Binder design against a DUF222 domain-containing protein from Streptomyces

An aspartate near the end of a helix is the most distinctive residue of this target site. It has more acidic residues close by, and around them lie greasy helix faces and a loop rich in aromatic rings. A binder here has to satisfy both negative charge and exposed hydrophobic surface. The target is a DUF222 domain-containing protein from Streptomyces, and the sequence shown may be only one domain of it. The binder is a minibinder of 86 residues. Structures and binding changes alike are computed by models judging predicted interfaces; nothing here is measured.

Target sequence: MAWIQAQQVGLLADIEADALDARPDGMGWADYDWDFACEDVACALKLSGNTAAERLAVATALEGRFPTTVGLLERGEICYLQAKAVTEVTGTLDPEAAGRVEAMVLPKMPGQSVGQTRRALNRRC

Starting binder: HGGDDDDDEEEEEEEEEAELAEFRAFLQPLEKYFKKMLAGNMKALAKIKARAEENGEPPNEEEVKWVIRKINRWQAYINRAEKLLQ

Predicted structure:
Amino acid sequence: MAWIQAQQVGLLADIEADALDARPDGMGWADYDWDFACEDVACALKLSGNTAAERLAVATALEGRFPTTVGLLERGEICYLQAKAVTEVTGTLDPEAAGRVEAMVLPKMPGQSVGQTRRALNRRC
Amino acid sequence: HGGDDDDDEEEEEEEEEAELAEFRAFLQPLEKYFKKMLAGNMKALAKIKARAEENGEPPNEEEVKWVIRKINRWQAYINRAEKLLQ
């Protein structure tokens, strides 16, 4: 269910946001950072480290750069693989360019297969 | 395909039940992780206060603010997970 996948995206992005809240200088503790969050997620969900890192990265990109795409996913208008494709195909673009590509493709996505979405994104990158 | 309507409805219900079970299998270990992180931050706060009391000084304000911020975040994540598990 696409709504469920949107909730998972939000929860994973929240975990990464906490990992980025670095400990104040001078406390001397080992930092709690991205690598620890990724390992904890992998352990908790019984995923490989690479799979956990991918899910965290996709979630963070969706919530940070593509909230409109997350909205479509939450409403069931697109599938998770289409939302993931937005993050993957635009990965080499700066945020402004990625947002422009999203805006061009987003209206078409509900009527597309995953492959059609990837091709439409690629044509605009 | 009038007969397919009954099969489609039963198949959709079975698929929905499987998706909800998969979601609970995702959420349950994640909530356990959130509770672990909350407990760790509460221990850290207790250590900060104990160290300050031992030294006869007030606790470092920025350190306390940071740990309380972490505690509030992890509590909020637990609350969200419990709501979604209902």

The distinctive aspartate is the target's Asp18, with Asp14, Asp21 and Asp33 among its acidic neighbours. The greasy surface includes the target's Leu11, Leu12, Ile15 and Leu45, and the aromatic loop holds Trp29, Tyr32, Trp34 and Phe36. On the binder, the mutated positions from 19 to 51 lie on the first helix and those from 62 to 84 on the second. Each variant is compared with the baseline, the best design so far, and replaces it only if predicted to be better.

Q: What's the likely effect of p.Phe23Tyr/p.Leu84Phe on the starting design?

A: Likely no real change, so the baseline stays as it is. Both mutations keep large, mostly hydrophobic side chains, one on each helix. Neither the start nor the variant has a confidently predicted interface, so no contacts can be read to explain the result.

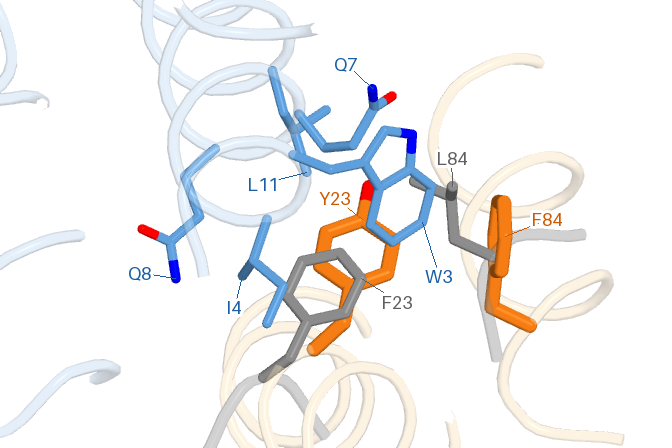
Close-up of p.Phe23Tyr/p.Leu84Phe, old side chains gray and new ones orange, with the target's Trp3, Ile4, Gln7, Gln8 and Leu11 in blue. Here and below, any dashes link polar atoms that lie close in one sampled model; the text counts only contacts that most of the models share.

Q: Does p.Pro29Ile/p.Gly40Met strengthen or weaken the complex with the target?

A: It is predicted to strengthen it, and the variant becomes the baseline. Ile29 now packs against the target's Ala44, and Met40 against its Tyr32. Proline and glycine both tend to disrupt helices, so replacing them probably steadies the first helix while adding hydrophobic surface. The two mutations come together, so their shares are unknown.

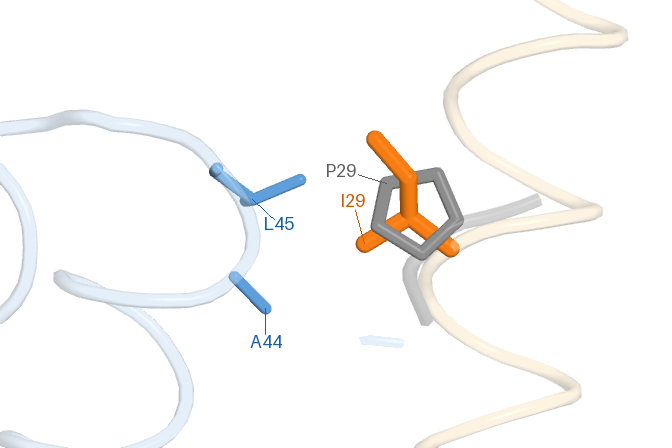
Close-up of p.Pro29Ile with the target's Ala44 and Leu45.

Q: If p.Phe26Ser/p.Leu30Ile were the only difference from the baseline, would binding remain the same?

A: No, it would decrease by a large margin, the model predicts; the baseline is kept. Phe26 packs on the target's Gln8, Leu12 and Leu45, and Leu30 on its Leu11. The variant has no confident interface. Serine is small and polar, a poor replacement for a ring in a greasy pocket, which probably contributes, though the leucine change isn't separated from it.

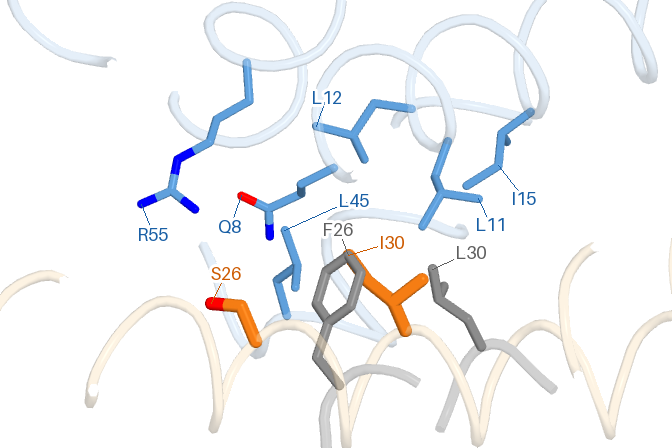
Close-up of p.Phe26Ser/p.Leu30Ile with the target's Gln8, Leu11, Leu12, Ile15, Leu45 and Arg55.

Q: Is the p.Leu27Ile/p.Arg73Lys variant a stronger binder than the baseline?

A: No, it is predicted to be far weaker, and the baseline doesn't change. Arg73, on the second helix, forms salt bridges with the target's Asp18 and Asp21; Leu27 makes only marginal contact with Leu11. The variant's interface can't be placed with confidence. Lysine keeps the positive charge, so charge alone doesn't explain the drop, and the pair leaves the cause open.

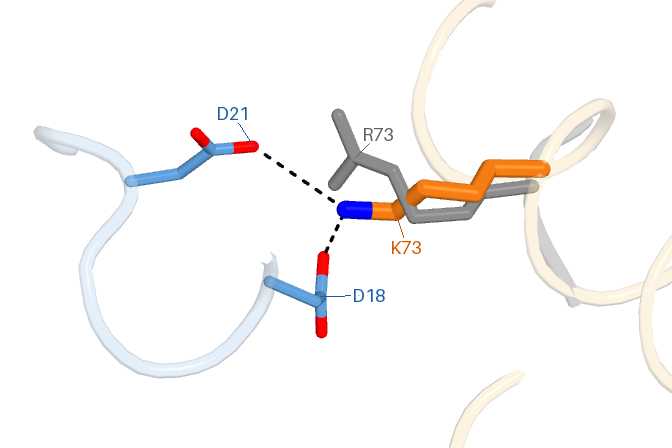
Close-up of p.Arg73Lys with the target's Asp18 and Asp21.

Q: Choose one label for p.Glu19Ala/p.Lys36Ile: beneficial, detrimental, or neutral.

A: Detrimental, by prediction, so the earlier baseline stands. Glu19 hydrogen-bonds to the backbone of the target's Met1, and Lys36 forms a salt bridge with its Asp40. Alanine and isoleucine can't make these polar contacts through their side chains, a likely reason for the loss. No confident interface remains to show what replaces them.

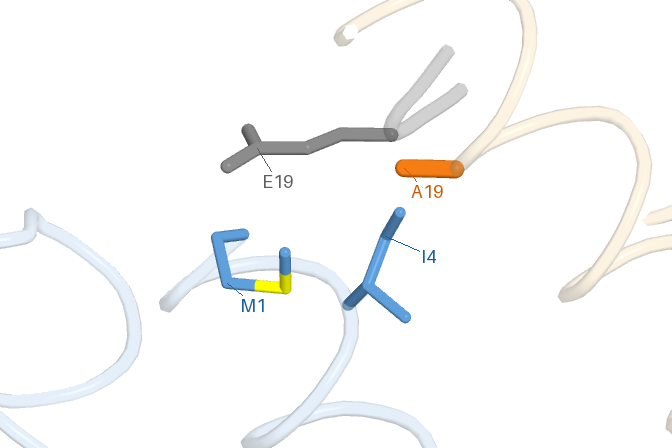
Close-up of p.Glu19Ala with the target's Met1 and Ile4.

Q: Is the p.Tyr33Phe/p.Arg73Lys variant an improvement over the baseline for binding the target?

A: No, it's a large step backward in the predictions, and the baseline holds. Tyr33 packs on the target's Ile15 and Asp40, while Arg73 again pairs with Asp18 and Asp21. Phenylalanine differs from tyrosine only by a hydroxyl. p.Arg73Lys now appears in two sharply weaker variants with different partners, which makes it a suspect but not a proven cause.

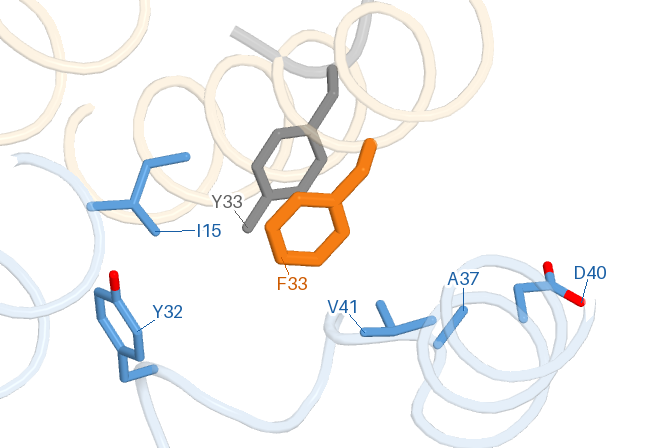
Close-up of p.Tyr33Phe with the target's Ile15, Tyr32, Ala37, Asp40 and Val41.

Q: What's the likely effect of p.Glu19Gln/p.Phe26Asp?

A: Likely a loss in binding, so the baseline isn't replaced. Phe26 sits against the target's Gln8, Leu12 and Leu45, where a charged aspartate is probably unwelcome beside the leucines. Glutamine also removes the negative charge of Glu19, which bonds to the backbone of Met1. The variant has no confident interface, and the mutations aren't separated.

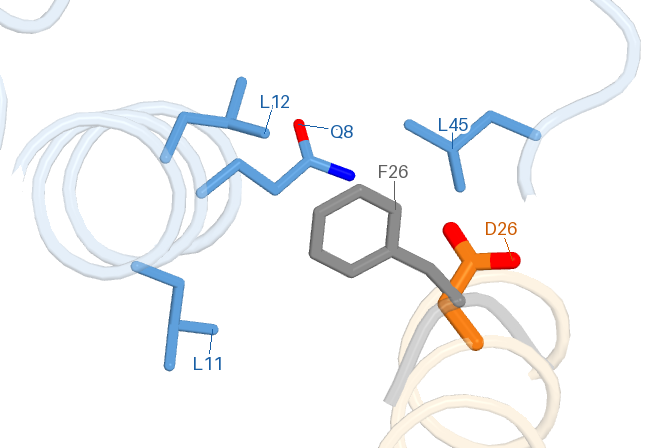
Close-up of p.Phe26Asp, the variant laid onto the earlier design's pose, with the target's Gln8, Leu11, Leu12 and Leu45.

Q: Does p.Phe26Trp/p.Tyr77Ile strengthen or weaken the complex with the target?

A: It is predicted to strengthen it, and this variant is the new baseline. Trp26 keeps packing on the target's Gln8 and reaches Leu11, though it gives up Leu12 and Leu45. Ile77, on the second helix, still packs on Asp14 but loses tyrosine's hydrogen bond to that residue's backbone. Elsewhere, Asn41 gains a hydrogen bond to Tyr32. A large aromatic at 26 plausibly helps, but the gain belongs to the pair.

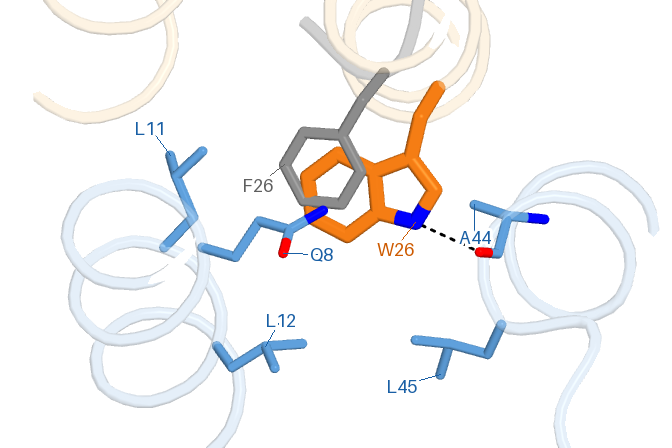
Close-up of p.Phe26Trp with the target's Gln8, Leu11, Leu12, Ala44 and Leu45.

Q: If p.Asn41Asp/p.Lys70Asn were the only difference from the baseline, would binding remain the same?

A: No, it would decrease, according to the prediction, and the baseline carries on. Lys70 forms a salt bridge with the target's Asp18; Asn70 has no charge and only grazes Ala22. Asn41 bonds to Tyr32, and Asp41 holds no steady contact. Losing a positive charge beside an aspartate is a likely factor, but the whole pose shifts too.

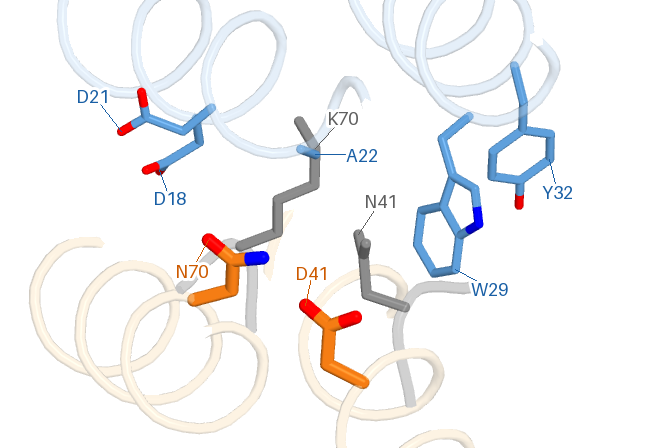
Close-up of p.Lys70Asn/p.Asn41Asp with the target's Asp18, Asp21, Ala22, Trp29 and Tyr32.

Q: Is the p.Glu19Gln/p.Phe23Ile variant a stronger binder than the baseline?

A: No, it is predicted to be weaker, and the baseline remains. Phe23 packs on the target's Trp3, Ile4, Gln7 and Gln8, while Ile23 keeps only Gln8. The smaller side chain, without a ring, probably covers too little surface. Gln19 trades its bond to the backbone of Met1 for one to the target's Arg55, so it may share the blame.

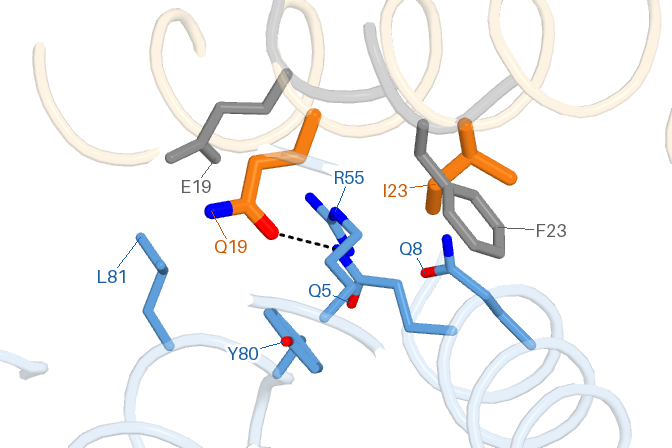
Close-up of p.Phe23Ile/p.Glu19Gln, the old binder laid onto the new pose, with the target's Gln5, Gln8, Arg55, Tyr80 and Leu81.

Q: Choose one label for p.Phe34Ala/p.Lys47Gln: beneficial, detrimental, or neutral.

A: Beneficial, by prediction, and the variant is carried forward as the baseline. Phe34 packs on the target's Leu11 and Ile15, and Ala34 touches nothing steadily. Yet the binder's Leu30 takes up both of those contacts, and Trp26 gains Leu12. A smaller residue at 34 may simply leave room for these neighbours. Position 47 makes little contact before or after.

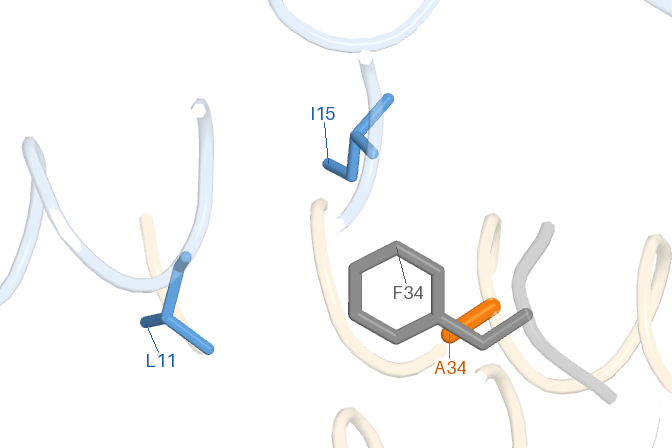
Close-up of p.Phe34Ala with the target's Leu11 and Ile15.

Q: Is the p.Lys70Met/p.Arg80Gln variant an improvement over the baseline for binding the target?

A: No, it's a step backward in the predictions, so the baseline is retained. Met70 still packs on the target's Asp18 and Asp21 but can't form lysine's salt bridge with Asp18. Gln80 stays against Leu11 and loses arginine's hydrogen bond to Gln7. New packing on Trp29 from other binder residues doesn't make up the difference. The lost charge at 70 is a probable contributor.

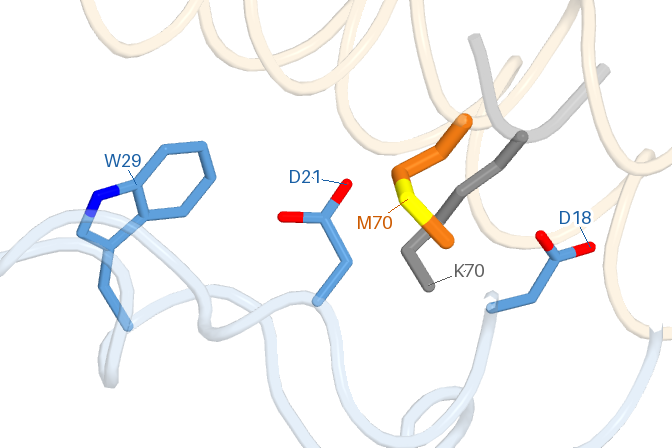
Close-up of p.Lys70Met with the target's Asp18, Asp21 and Trp29.

Q: What's the likely effect of p.Gln47Met/p.Arg73Met?

A: Likely a loss in binding, and the baseline is unchanged. Met47 gains packing on the target's Trp29, but Met73 gives up arginine's salt bridges with Asp18 and Asp21, keeping only packing on Asp14 and Asp18. An uncharged side chain among aspartates is the likely weakness, although the pose shifts as well.

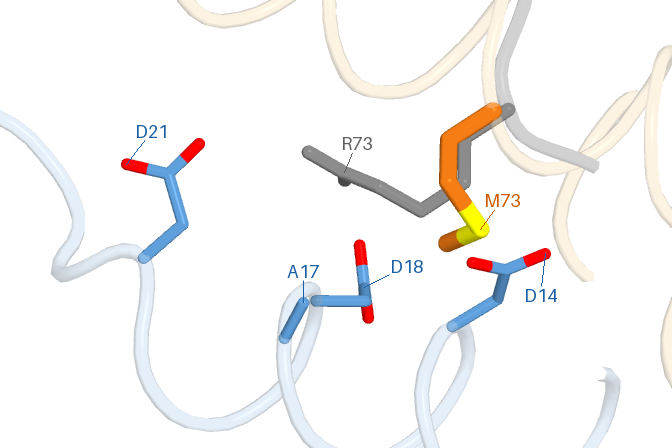
Close-up of p.Arg73Met with the target's Asp14, Ala17, Asp18 and Asp21.

Q: Does p.Arg51Val/p.Glu63Ile strengthen or weaken the complex with the target?

A: It is predicted to do neither, and the baseline stays put. Arg51 lies near the target's Arg23, a clash of like charges, and Val51 packs on Tyr32 instead. Glu63, however, has a salt bridge with that same Arg23, which Ile63 exchanges for packing on Trp29. Relief at one position and loss at the other may cancel out.

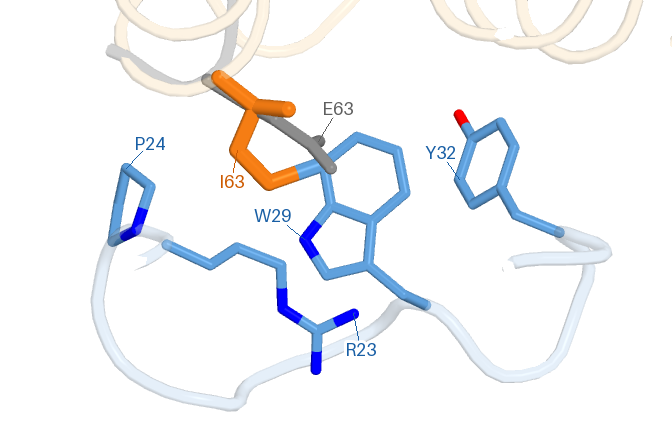
Close-up of p.Glu63Ile with the target's Arg23, Pro24, Trp29 and Tyr32.

Q: If p.Leu27Ala/p.Glu62Asp were the only difference from the baseline, would binding remain the same?

A: No, it would decrease greatly, the model predicts, and the baseline is kept. The contacts don't explain so large a drop. Leu27 only grazes the target's Leu11, and residue 62 packs on Pro24 before and after. Phe23 loses Trp3 and Ile77 loses Ile15, modest changes for such an outcome.

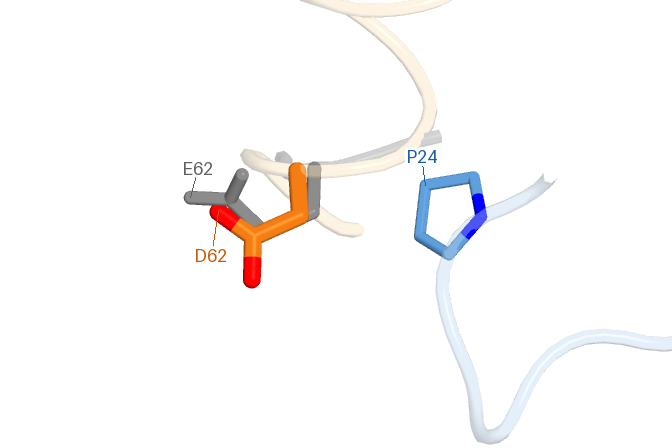
Close-up of p.Glu62Asp with the target's Pro24.

Q: Is the p.Lys70Arg/p.Trp74Arg variant a stronger binder than the baseline?

A: Yes, it is predicted to be stronger, and it becomes the baseline. Arg70 keeps the salt bridge with the target's Asp18 and adds one with Asp33. Trp74 packs on Ile15 and Asp18; Arg74 instead forms salt bridges with Asp18 and Asp33 and bonds to the backbone of Trp34. More positive charge facing an acidic patch is the likely benefit, shared between the two mutations.

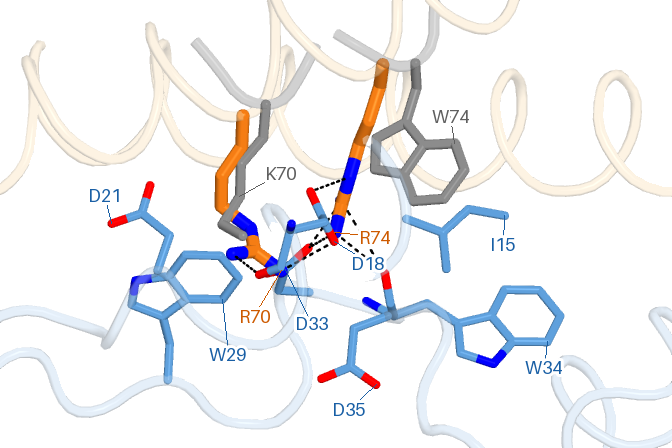
Close-up of p.Lys70Arg/p.Trp74Arg with the target's Ile15, Asp18, Asp21, Trp29, Asp33, Trp34 and Asp35.

Q: Choose one label for p.Glu19Asn/p.Ile29Ser: beneficial, detrimental, or neutral.

A: Detrimental, by prediction, so the baseline is not replaced. Asn19 packs on the target's Met1 but loses glutamate's bond to its backbone. Ile29 packs on Ala44 and Leu45, which Ser29 only grazes. A small polar side chain probably suits that greasy spot poorly, though either mutation could be responsible.

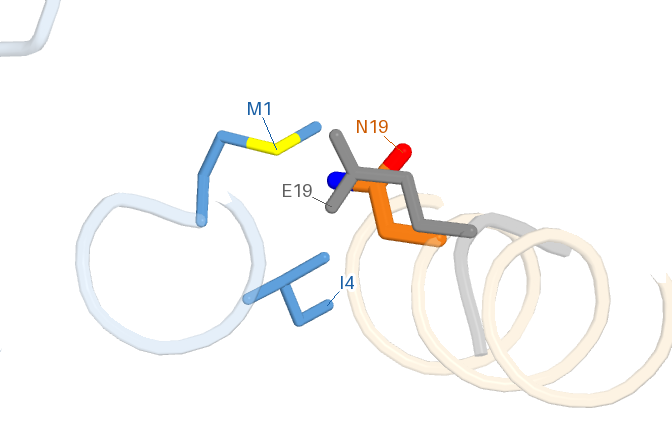
Close-up of p.Glu19Asn with the target's Met1 and Ile4.

Q: Is the p.Glu19Asn/p.Met37Lys variant an improvement over the baseline for binding the target?

A: No, it's a step backward in the predictions, and the baseline stands. Met37 packs on the target's Trp34, Asp35, Phe36 and Val41; Lys37 swaps all of that for a salt bridge with Asp33. The new charge pair probably doesn't repay the lost hydrophobic cover. Asn19 again lacks the bond to the backbone of Met1, so the cause remains shared.

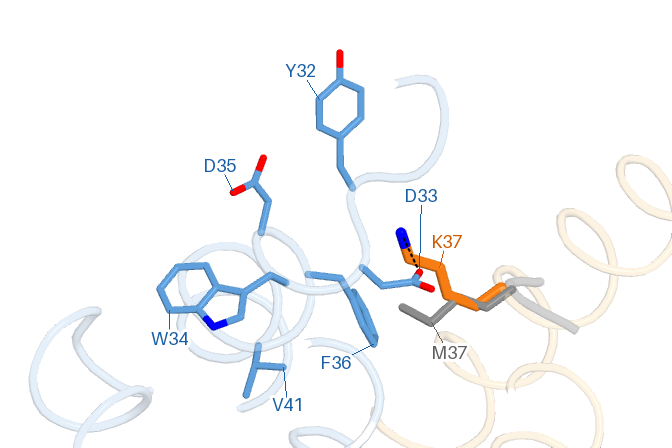
Close-up of p.Met37Lys with the target's Tyr32, Asp33, Trp34, Asp35, Phe36 and Val41.

The overall best is therefore the p.Lys70Arg/p.Trp74Arg variant, which also carries Trp26, Ile29, Ala34, Met40, Gln47 and Ile77. It is predicted to be far better than the start, with a confident modelled interface.

Final binder: HGGDDDDDEEEEEEEEEAELAEFRAWLQILEKYAKKMLAMNMKALAQIKARAEENGEPPNEEEVKWVIRRINRRQAIINRAEKLLQ

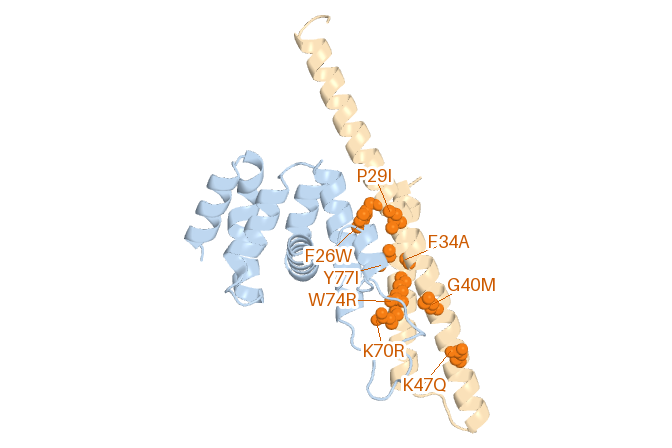
The whole final complex, target pale blue and binder pale orange, with side chains that differ from the start as orange spheres.

What this target wants, as far as the predictions show, is a first helix that is mostly greasy and a second that is strongly positive. On the first helix, they favor large aromatics at 23 and 26, against the target's Gln8 and nearby hydrophobic residues; isoleucine at 23 and serine or aspartate at 26 all appear in weaker variants. Hydrophobic side chains at 29, 30, 37 and 40 cover Ala44, Leu45 and the aromatic loop. Glu19 seems worth keeping for Met1, since alanine, glutamine and asparagine each coincide with a loss, but always alongside a second mutation.

On the second helix, the predictions favor arginines at 70, 73 and 74, facing Asp18, Asp21 and Asp33. Uncharged replacements at 70 and 73 accompany weaker binding, and even lysine at 73 does so twice. Arg69 also pairs with Asp21 in the final model, though it is never varied. Leu27 is best left alone for now: both of its variants are far weaker, for reasons the contacts don't show. The things to avoid are small or charged residues in the greasy positions and lost positive charge beside the aspartates. Because every variant pairs two mutations, each of these lessons is a strong hint at most, and single mutations would be the way to test it.